# Editing a nanobody against an archaeal thiamine-binding protein

The target, an archaeal thiamine-binding protein: MRTVIVEFSVVPIGGGVSVSEFLVPALKELERRGIRYEVTAMSTIFEAEDIKEALDAIGAAHEAIFKTGIKRVITLIRIDDSGDKKVSMKKKVESLISKIKERS

The starting nanobody: DVQLVESGGGLVQPGGSLRLSCAASGRTSSVLAMGWFRQAPGKEREFVVAIFLKGPTIDAVSLEGRFTISRDNAKNTVYLQINSLRPEDTAVYYCASKSLRGFGTLPETDGYDYWGQGTLVTVSS

The predicted pose of the binder on its target:
């Protein structure tokens, strides 16, 4: 099975609170699905088993943000799907680091 | 850097309860979540419970219902309540903090950046 990498960022309109405060309900949806994620300065990145799981998780995460009382949200989404390859965020980073160390 | 100090360990009777505390200091503004793990002699470190420190509700993930977690954000402290203690709960209990950049889900040990030194809980047999 292939791994789909999703990057999404959420811009609440009228919220006025820190990203981590309104983002927690979205992260909770990822936790419930057993989806591994990382919160970066600009976005949240997660791994899904396929595009169907990715889109379901994105929808749930997006909808969960409204539970914070925010009335409008802009969500930016980028999906990296390698087709029939199984790839993880950790393996991509480890592979790059290994190639840097192997430089001759 | 984040410093974590556990307290509240000790000797307890089976069926009893115990409350552990973990106070965080240092650069705590970047902490996404705090969790409790335990390690019994000869075993690997095991996830117990974790809580997101921010958000509109208390959001926690737990190994089982006997373990509950709460937070006091004004004190940068989380509390682990262990109920219905059993001899197999005997272990060193570690507090850990996960920053925003920590990869994985809350039960995953590798995602936690800082660890306390642990507090021993002994349940008599």
């Amino acid at each position: 099975m292939r791994t789909v990498i999703v990057e999404f960022s959420v811009v609440p309109i009228g919220g006025g609170v820190s990203v981590s405060e309104f983002l927690v309900p979205a992260l909770k949806e990822l936790e419930r699905r057993g989806i591994r994620y990382e919160v970066t300065a600009m976005s949240t990145i997660f791994e899904a088993e396929d595009i169907k799981e990715a889109l379901d998780a994105i929808g749930a995460a997006h909808e969960a943000i409204f539970k914070t009382g925010i009335k409008r949200v802009i969500t930016l989404i980028r999906i990296d799907d390698s087709g029939d390859k199984k790839v993880s965020m950790k393996k991509k980073v480890e592979s790059l680091i290994s190639k840097i160390k192997e430089r001759s | 850097d984040v410093q974590l100090v556990e307290s509240g360990g000790g000797l307890v009777q089976p069926g009893g309860s115990l409350r552990l505390s973990c106070a965080a200091s240092g650069r705590t503004s970047s902490v996404l979540a705090m969790g409790w793990f335990r390690q019994a002699p000869g075993k690997e470190r095991e996830f117990v419970v974790a809580i997101f420190l921010k958000g509109p509700t208390i959001d926690a993930v737990s190994l089982e219902g006997r373990f509950t977690i709460s937070r006091d954000n004004a004190k940068n402290t989380v509390y682990l309540q262990i109920n219905s203690l059993r001899p197999e709960d005997t272990a060193v209990y570690y507090c850990a903090s996960k920053s925003l950049r920590g990869f994985g889900t809350l039960p995953e040990t590798d995602g936690y950046d800082y660890w306390g030194q642990g507090t021993l809980v002994t349940v008599s047999s």

The site spans a helix (target E21, V24, L27, K28, E31), a loop (target G34 to R36) and strands (target Y37 to V39, and E47). Initially, CDR1 and CDR2 meet the helix, while CDR3 hydrogen-bonds to the backbone of target Y37 and V39.

Residues belong to the nanobody unless marked as the target's, and numbering is sequential rather than by an antibody scheme. All structures and binding changes here are computed, not measured at the bench.

## 1. F52Y/F103I/T105Q

This mutant is a predicted loss against the starting design. Originally, F52 rests on target V24, L27 and E31, F103 covers a patch around target R36 to E38, and T105 meets the target loop. The mutant cannot be placed reliably, and no one edit can be blamed.

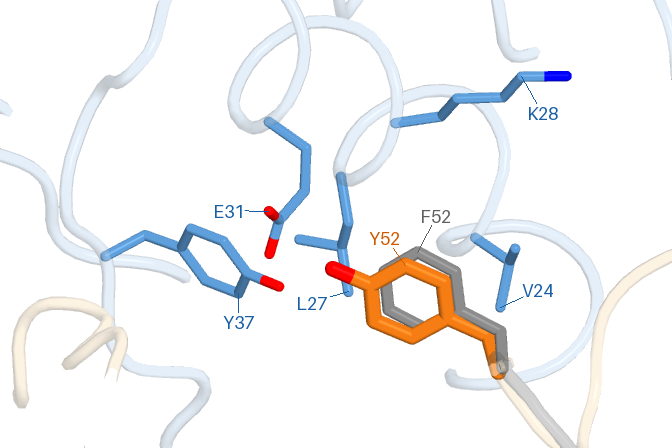
F52Y overlaid on the earlier pose near target V24, L27 and E31, with the old side chain gray, the new one orange and the target blue. The close-ups each come from a single predicted structure, whose polar contacts are dashed; the text follows the consensus of the predictions, so the two can differ.

## 2. L32Y/R101W/T105E/L106V

The combination comes out far behind in the prediction. In the current lead, L32 of CDR1 touches target L27, R101 grazes the strand, and T105 and L106 contact target E31. A glutamate at 105 might repel that acid, but there is no dependable pose to check.

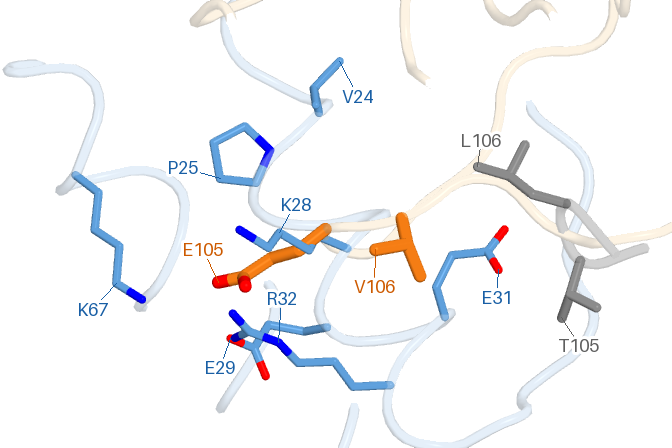
T105E/L106V overlaid on the earlier pose, with target K28, E29, E31 and R32.

## 3. D113N

D113N is computed to be strongly unfavorable. This CDR3 aspartate has no stable contact with the target, yet swapping it for the neutral amide leaves the binding mode uncertain. The contacts do not explain why.

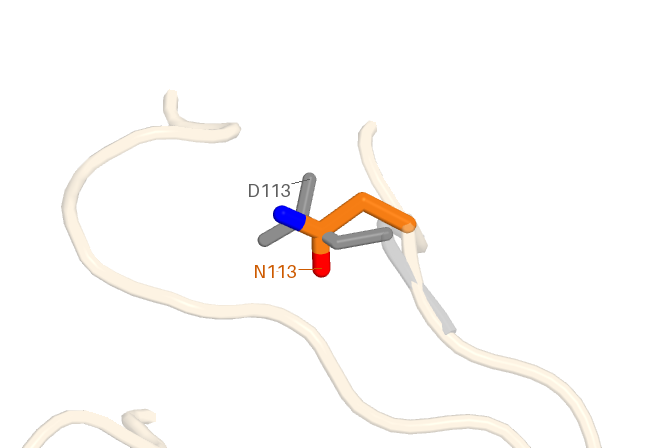
D113N overlaid on the earlier pose, with no target residue close enough to draw.

## 4. L32I/F52P/G55Y/F103N

These edits give a large predicted loss. They strip the rings from F52 and F103, reshape L32 and add bulk at G55, which skims target E21 and V24. Lost aromatic packing is a plausible cause, though the new contacts are unresolved.

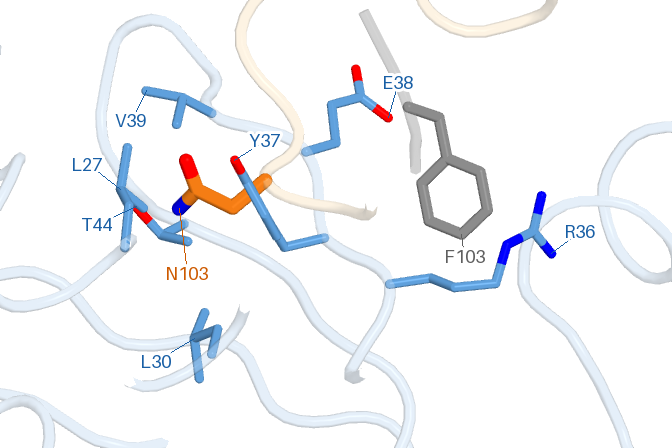
F103N overlaid on the earlier pose, with target R36, Y37, E38 and V39.

## 5. F52Y

Alone, F52Y falls far behind in the prediction. The phenylalanine lies against target V24, L27 and E31, and with one added hydroxyl no convincing complex emerges. This partly hydrophobic patch may offer the hydroxyl too little room or no suitably placed partner.

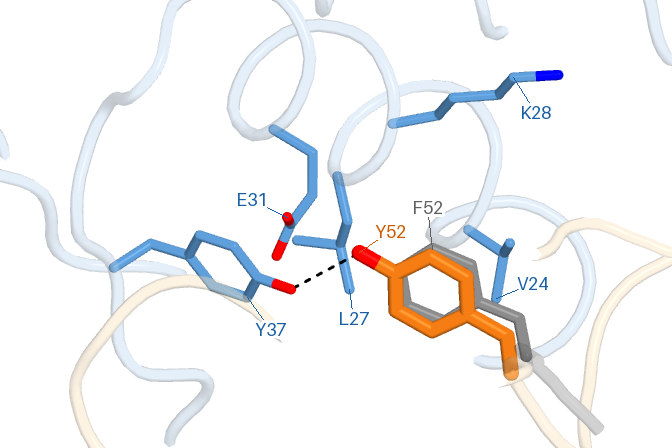
F52Y with target V24, L27, K28, E31 and Y37.

## 6. K98T/L100F/G104Y

A large predicted loss follows from these CDR3 edits. In the current lead, K98 brushes target Y37, while L100 and G104 form backbone hydrogen bonds with target V39 and Y37, respectively. The new rings could disturb that pairing, but the mutant's placement is too uncertain to tell.

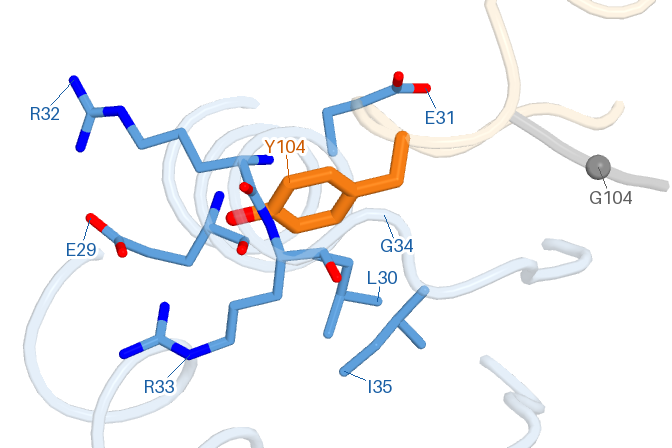
G104Y overlaid on the earlier pose, with target E29 through I35.

## 7. K98R/L100P/R101G

This mutant is a predicted gain and becomes the current lead. Where lysine hardly reached, R98 lies against target Y37 and hydrogen-bonds to its backbone. P100, which has no amide hydrogen, still touches target V39, but the backbone bond to that residue passes to G101. L32 also picks up target V39.

A rigid proline beside a flexible glycine may fit the loop to the strand, although the edits' separate contributions are unknown.

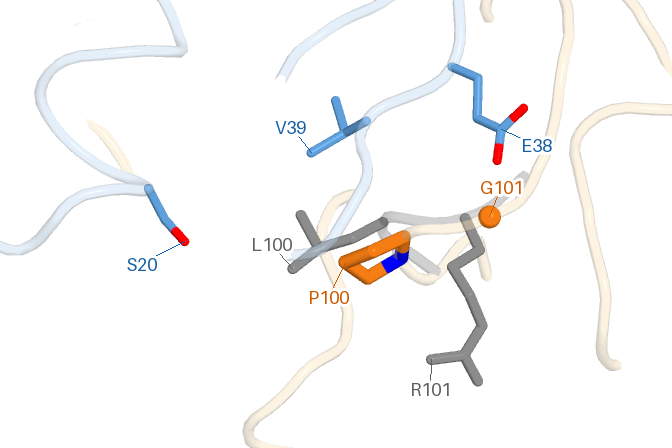
L100P/R101G with target S20, E38 and V39.

## 8. K54S/G55H/G101N/G104E

The prediction puts this set far behind the current lead. K54 and G55 only skim the target helix, whereas G101 and G104 bond to the backbone of target V39 and Y37. Giving both glycines side chains may strain CDR3, though no reliable pose confirms it.

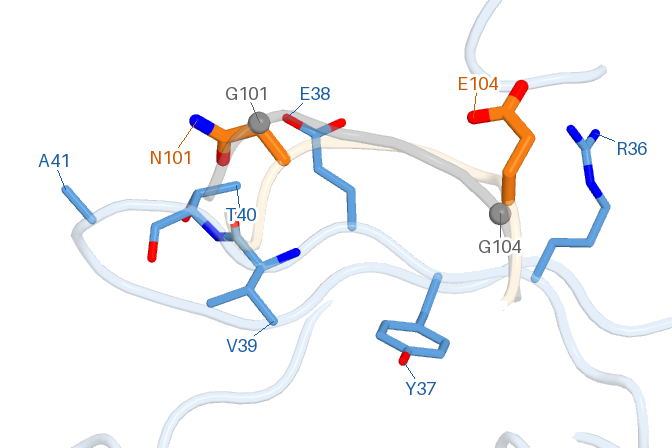
G101N/G104E overlaid on the earlier pose, with target R36 through A41.

## 9. S99D

S99D is computed to be unfavorable. Neither residue holds a target contact, but packing disappears between L32 and target V39, R98 and target Y37, and T105 and target G34. The added charge probably acts indirectly, by shifting CDR3.

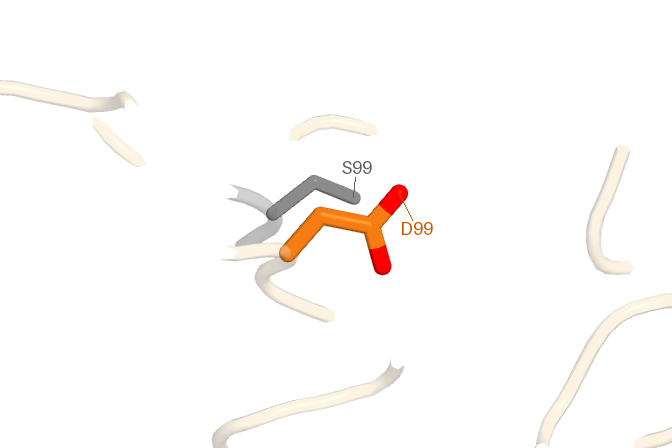
S99D, with no target residue close enough to draw.

## 10. G111A

G111A comes out ahead in the prediction and is carried forward. Position 111 has no steady hold on the target before or after, but R98 gains a salt bridge with target E31 and a hydrogen bond to target Y37. Alanine restricts the backbone more than glycine does, which may help CDR3 position the arginine.

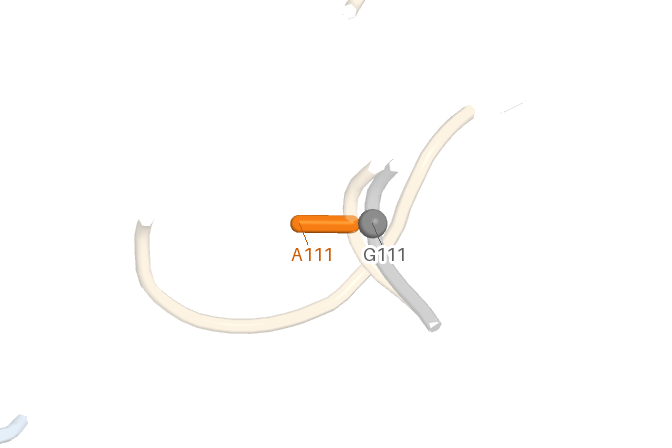
G111A, with no target residue within drawing range.

## 11. R98F/G102E/F103L/L106E

Together these produce a large predicted loss. Phenylalanine cannot reproduce R98's polar bonds to target E31 and Y37, and leucine offers less surface than F103. The glutamates replace residues near target E38 and E31, so repulsion is possible too. Without a settled pose, these remain inferences.

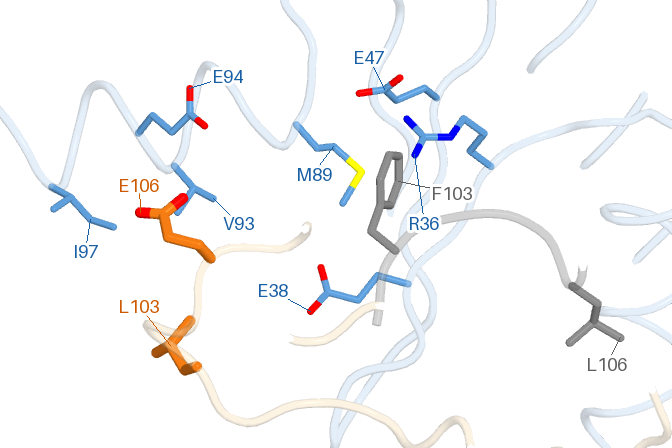
F103L/L106E overlaid on the earlier pose, with target R36, E38, E47 and M89.

## 12. S30N/K54P/G102S

Predicted binding is essentially unchanged, so the current lead stays. P54 settles against target S20, E21 and V24, where lysine made at most glancing contact, while N30 and S102 engage little or nothing. Elsewhere, P100 gains a backbone bond to target V39 and L32 trades target V39 for L27, but P56 leaves target T68 and T105 leaves target E31. These shifts may cancel out.

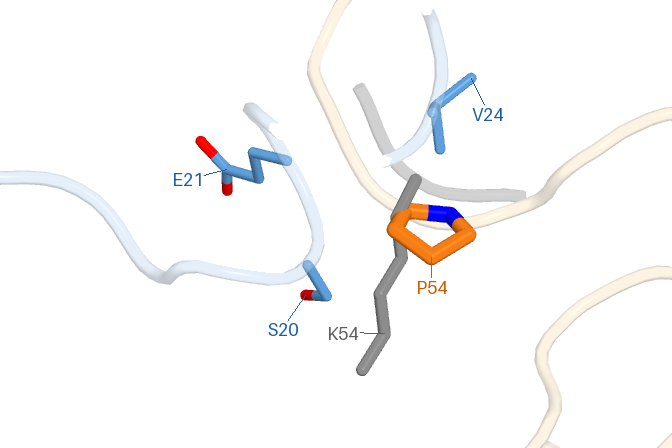
K54P with target S20, E21 and V24.

## 13. P56L

This CDR2 edit is computed to be strongly unfavorable. P56 touches target T68 in the current lead, and the leucine mutant has no well-defined placement. Removing proline may alter the loop's shape in this sequence, but the contacts leave the cause open.

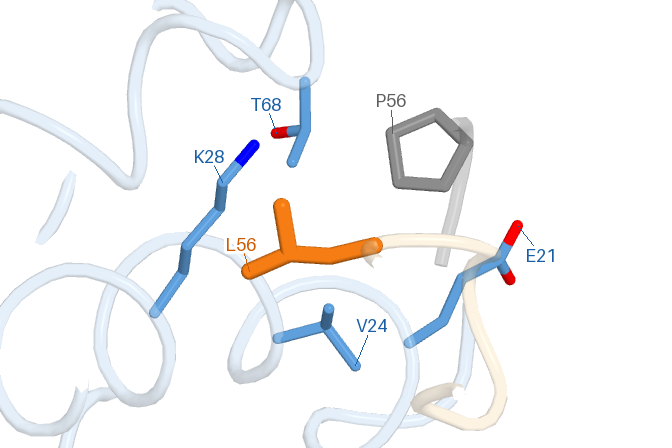
P56L overlaid on the earlier pose, with target E21, V24, K28 and T68.

## 14. L106V

L106V comes out behind in the prediction. Valine preserves both the packing against target E31 and the backbone's hydrogen bond to it, but F52 loses touch with that glutamate. The longer leucine may help hold target E31 where both CDRs can reach it.

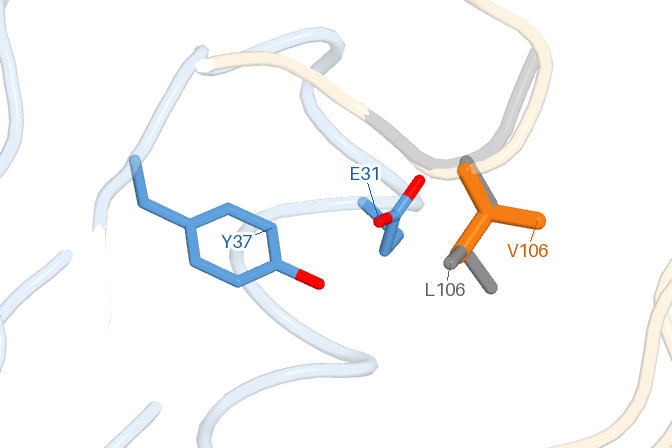
L106V with target E31 and Y37.

## 15. G104Y

By itself, G104Y is a predicted loss. Tyrosine retains the backbone bond to target Y37 and adds a hydrogen bond to target K90. G102 gains a bond to target E38, and F103 reaches target I45.

However, the backbone bond to target V39 moves from G101 to P100, R98 loses its salt bridge with target E31, and P56 leaves target T68. The rearrangement seems to cost more than the new contacts return.

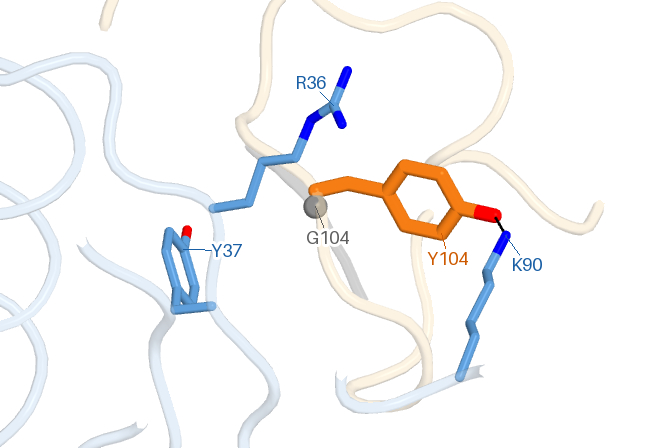
G104Y with target R36, Y37 and K90.

## 16. K54P/P56I/G102L/P107K

This set is computed to be favorable and becomes the current lead. P54 rests on target E21, and I56 lies against target V24 and K28 where proline touched target T68. L102 only grazes the strand, and K107 has no lasting contact. L32 regains target L27, while target E31 loses its R98 salt bridge and its T105 contact.

Better nonpolar coverage of the helix is a reasonable explanation. Still, K54P was part of a neutral set and P56L alone fared badly, so side-chain shape or the accompanying edits probably matter.

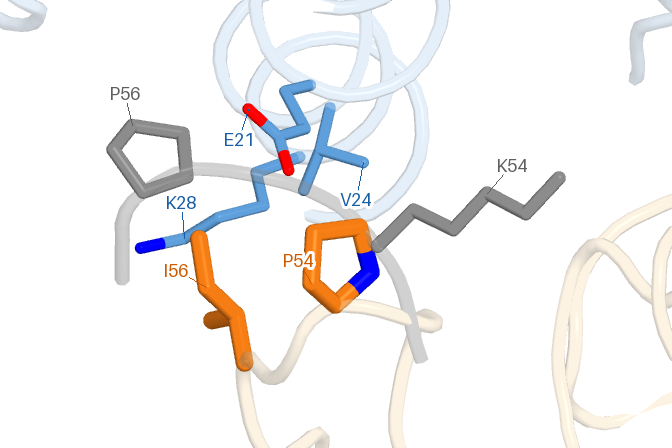
K54P/P56I with target E21, V24 and K28, the old binder overlaid on the new pose.

## 17. L32F/G104D/T105I

The mutant lands far behind in the prediction. In the current lead, L32 contacts target L27 and V39, G104 bonds to target Y37, and T105 leans on target R36. Extra bulk or a charge beside the strand could spoil this fit, but the new arrangement is unresolved.

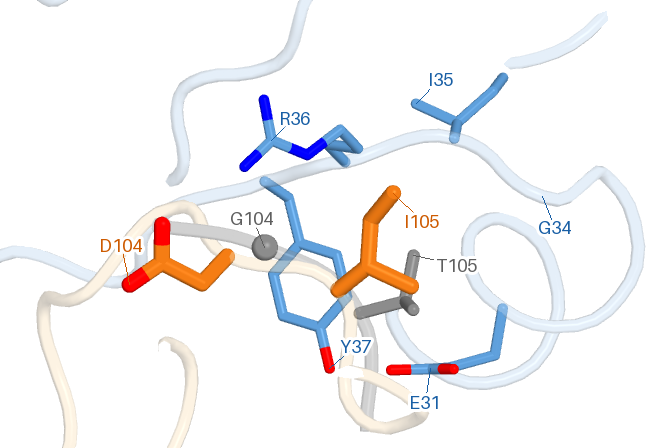
G104D/T105I overlaid on the earlier pose, with target E31, G34, R36 and Y37.

## 18. P54S/G101A/G104F/T105Y

Here the result is a large predicted loss. The edits replace the proline on target E21, both glycines bonded to the strand, and the threonine on target R36. No trustworthy pose results, and crowding along the strand is one possible reason.

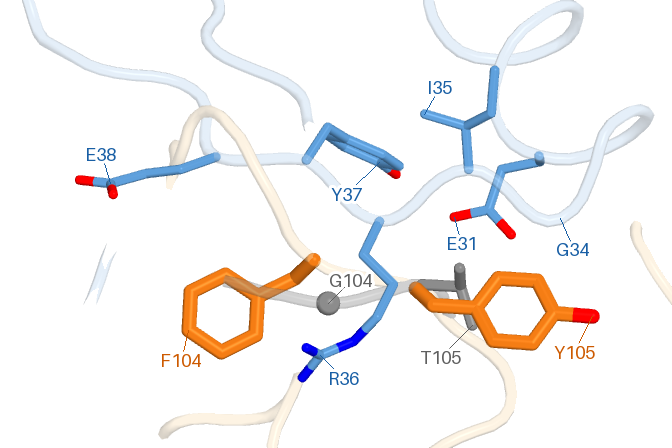
G104F/T105Y overlaid on the earlier pose, with target E31 and G34 through E38.

## The final design and what the target wants

The best design is mutant 16, which carries K54P/P56I/K98R/L100P/R101G/G102L/P107K/G111A. It comes out far ahead of the start in the prediction, with a confidently modelled interface.

Its sequence: DVQLVESGGGLVQPGGSLRLSCAASGRTSSVLAMGWFRQAPGKEREFVVAIFLPGITIDAVSLEGRFTISRDNAKNTVYLQINSLRPEDTAVYYCASRSPGLFGTLKETDAYDYWGQGTLVTVSS

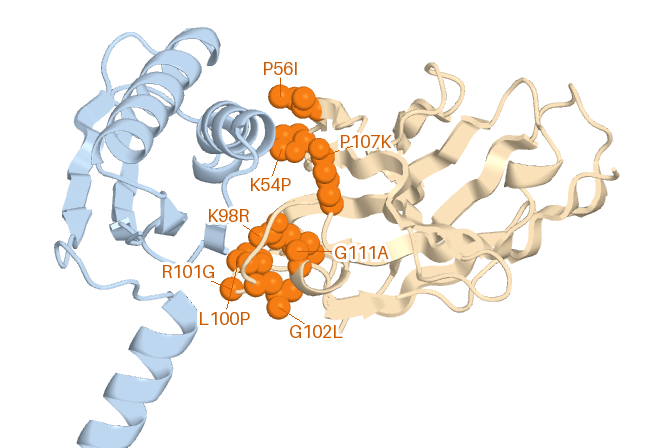
The final complex, with the target pale blue, the binder pale orange and side chains that differ from the start as orange spheres.

Along the strand, the predictions favor a CDR3 that bonds backbone to backbone with target V39 and Y37 through G101 and G104. P100 packs alongside, and a long hydrogen-bond donor, R98, engages target Y37. Alanine is preferred to glycine at 111, apparently as indirect support. The aromatic F103 covers target R36 to E38 and E47, while T105 and the acidic E108 meet target R36, though none of these three was tested alone.

On the helix, the predictions favor nonpolar side chains: L32, F52, P54, I56 and L106, with single-edit evidence at 52 and 106. They disfavor tyrosine at 52 or 104, valine at 106 and, at least alongside K54, leucine at 56. They also argue against S99D and D113N, so CDR3 residues without steady target contacts are not necessarily free to change.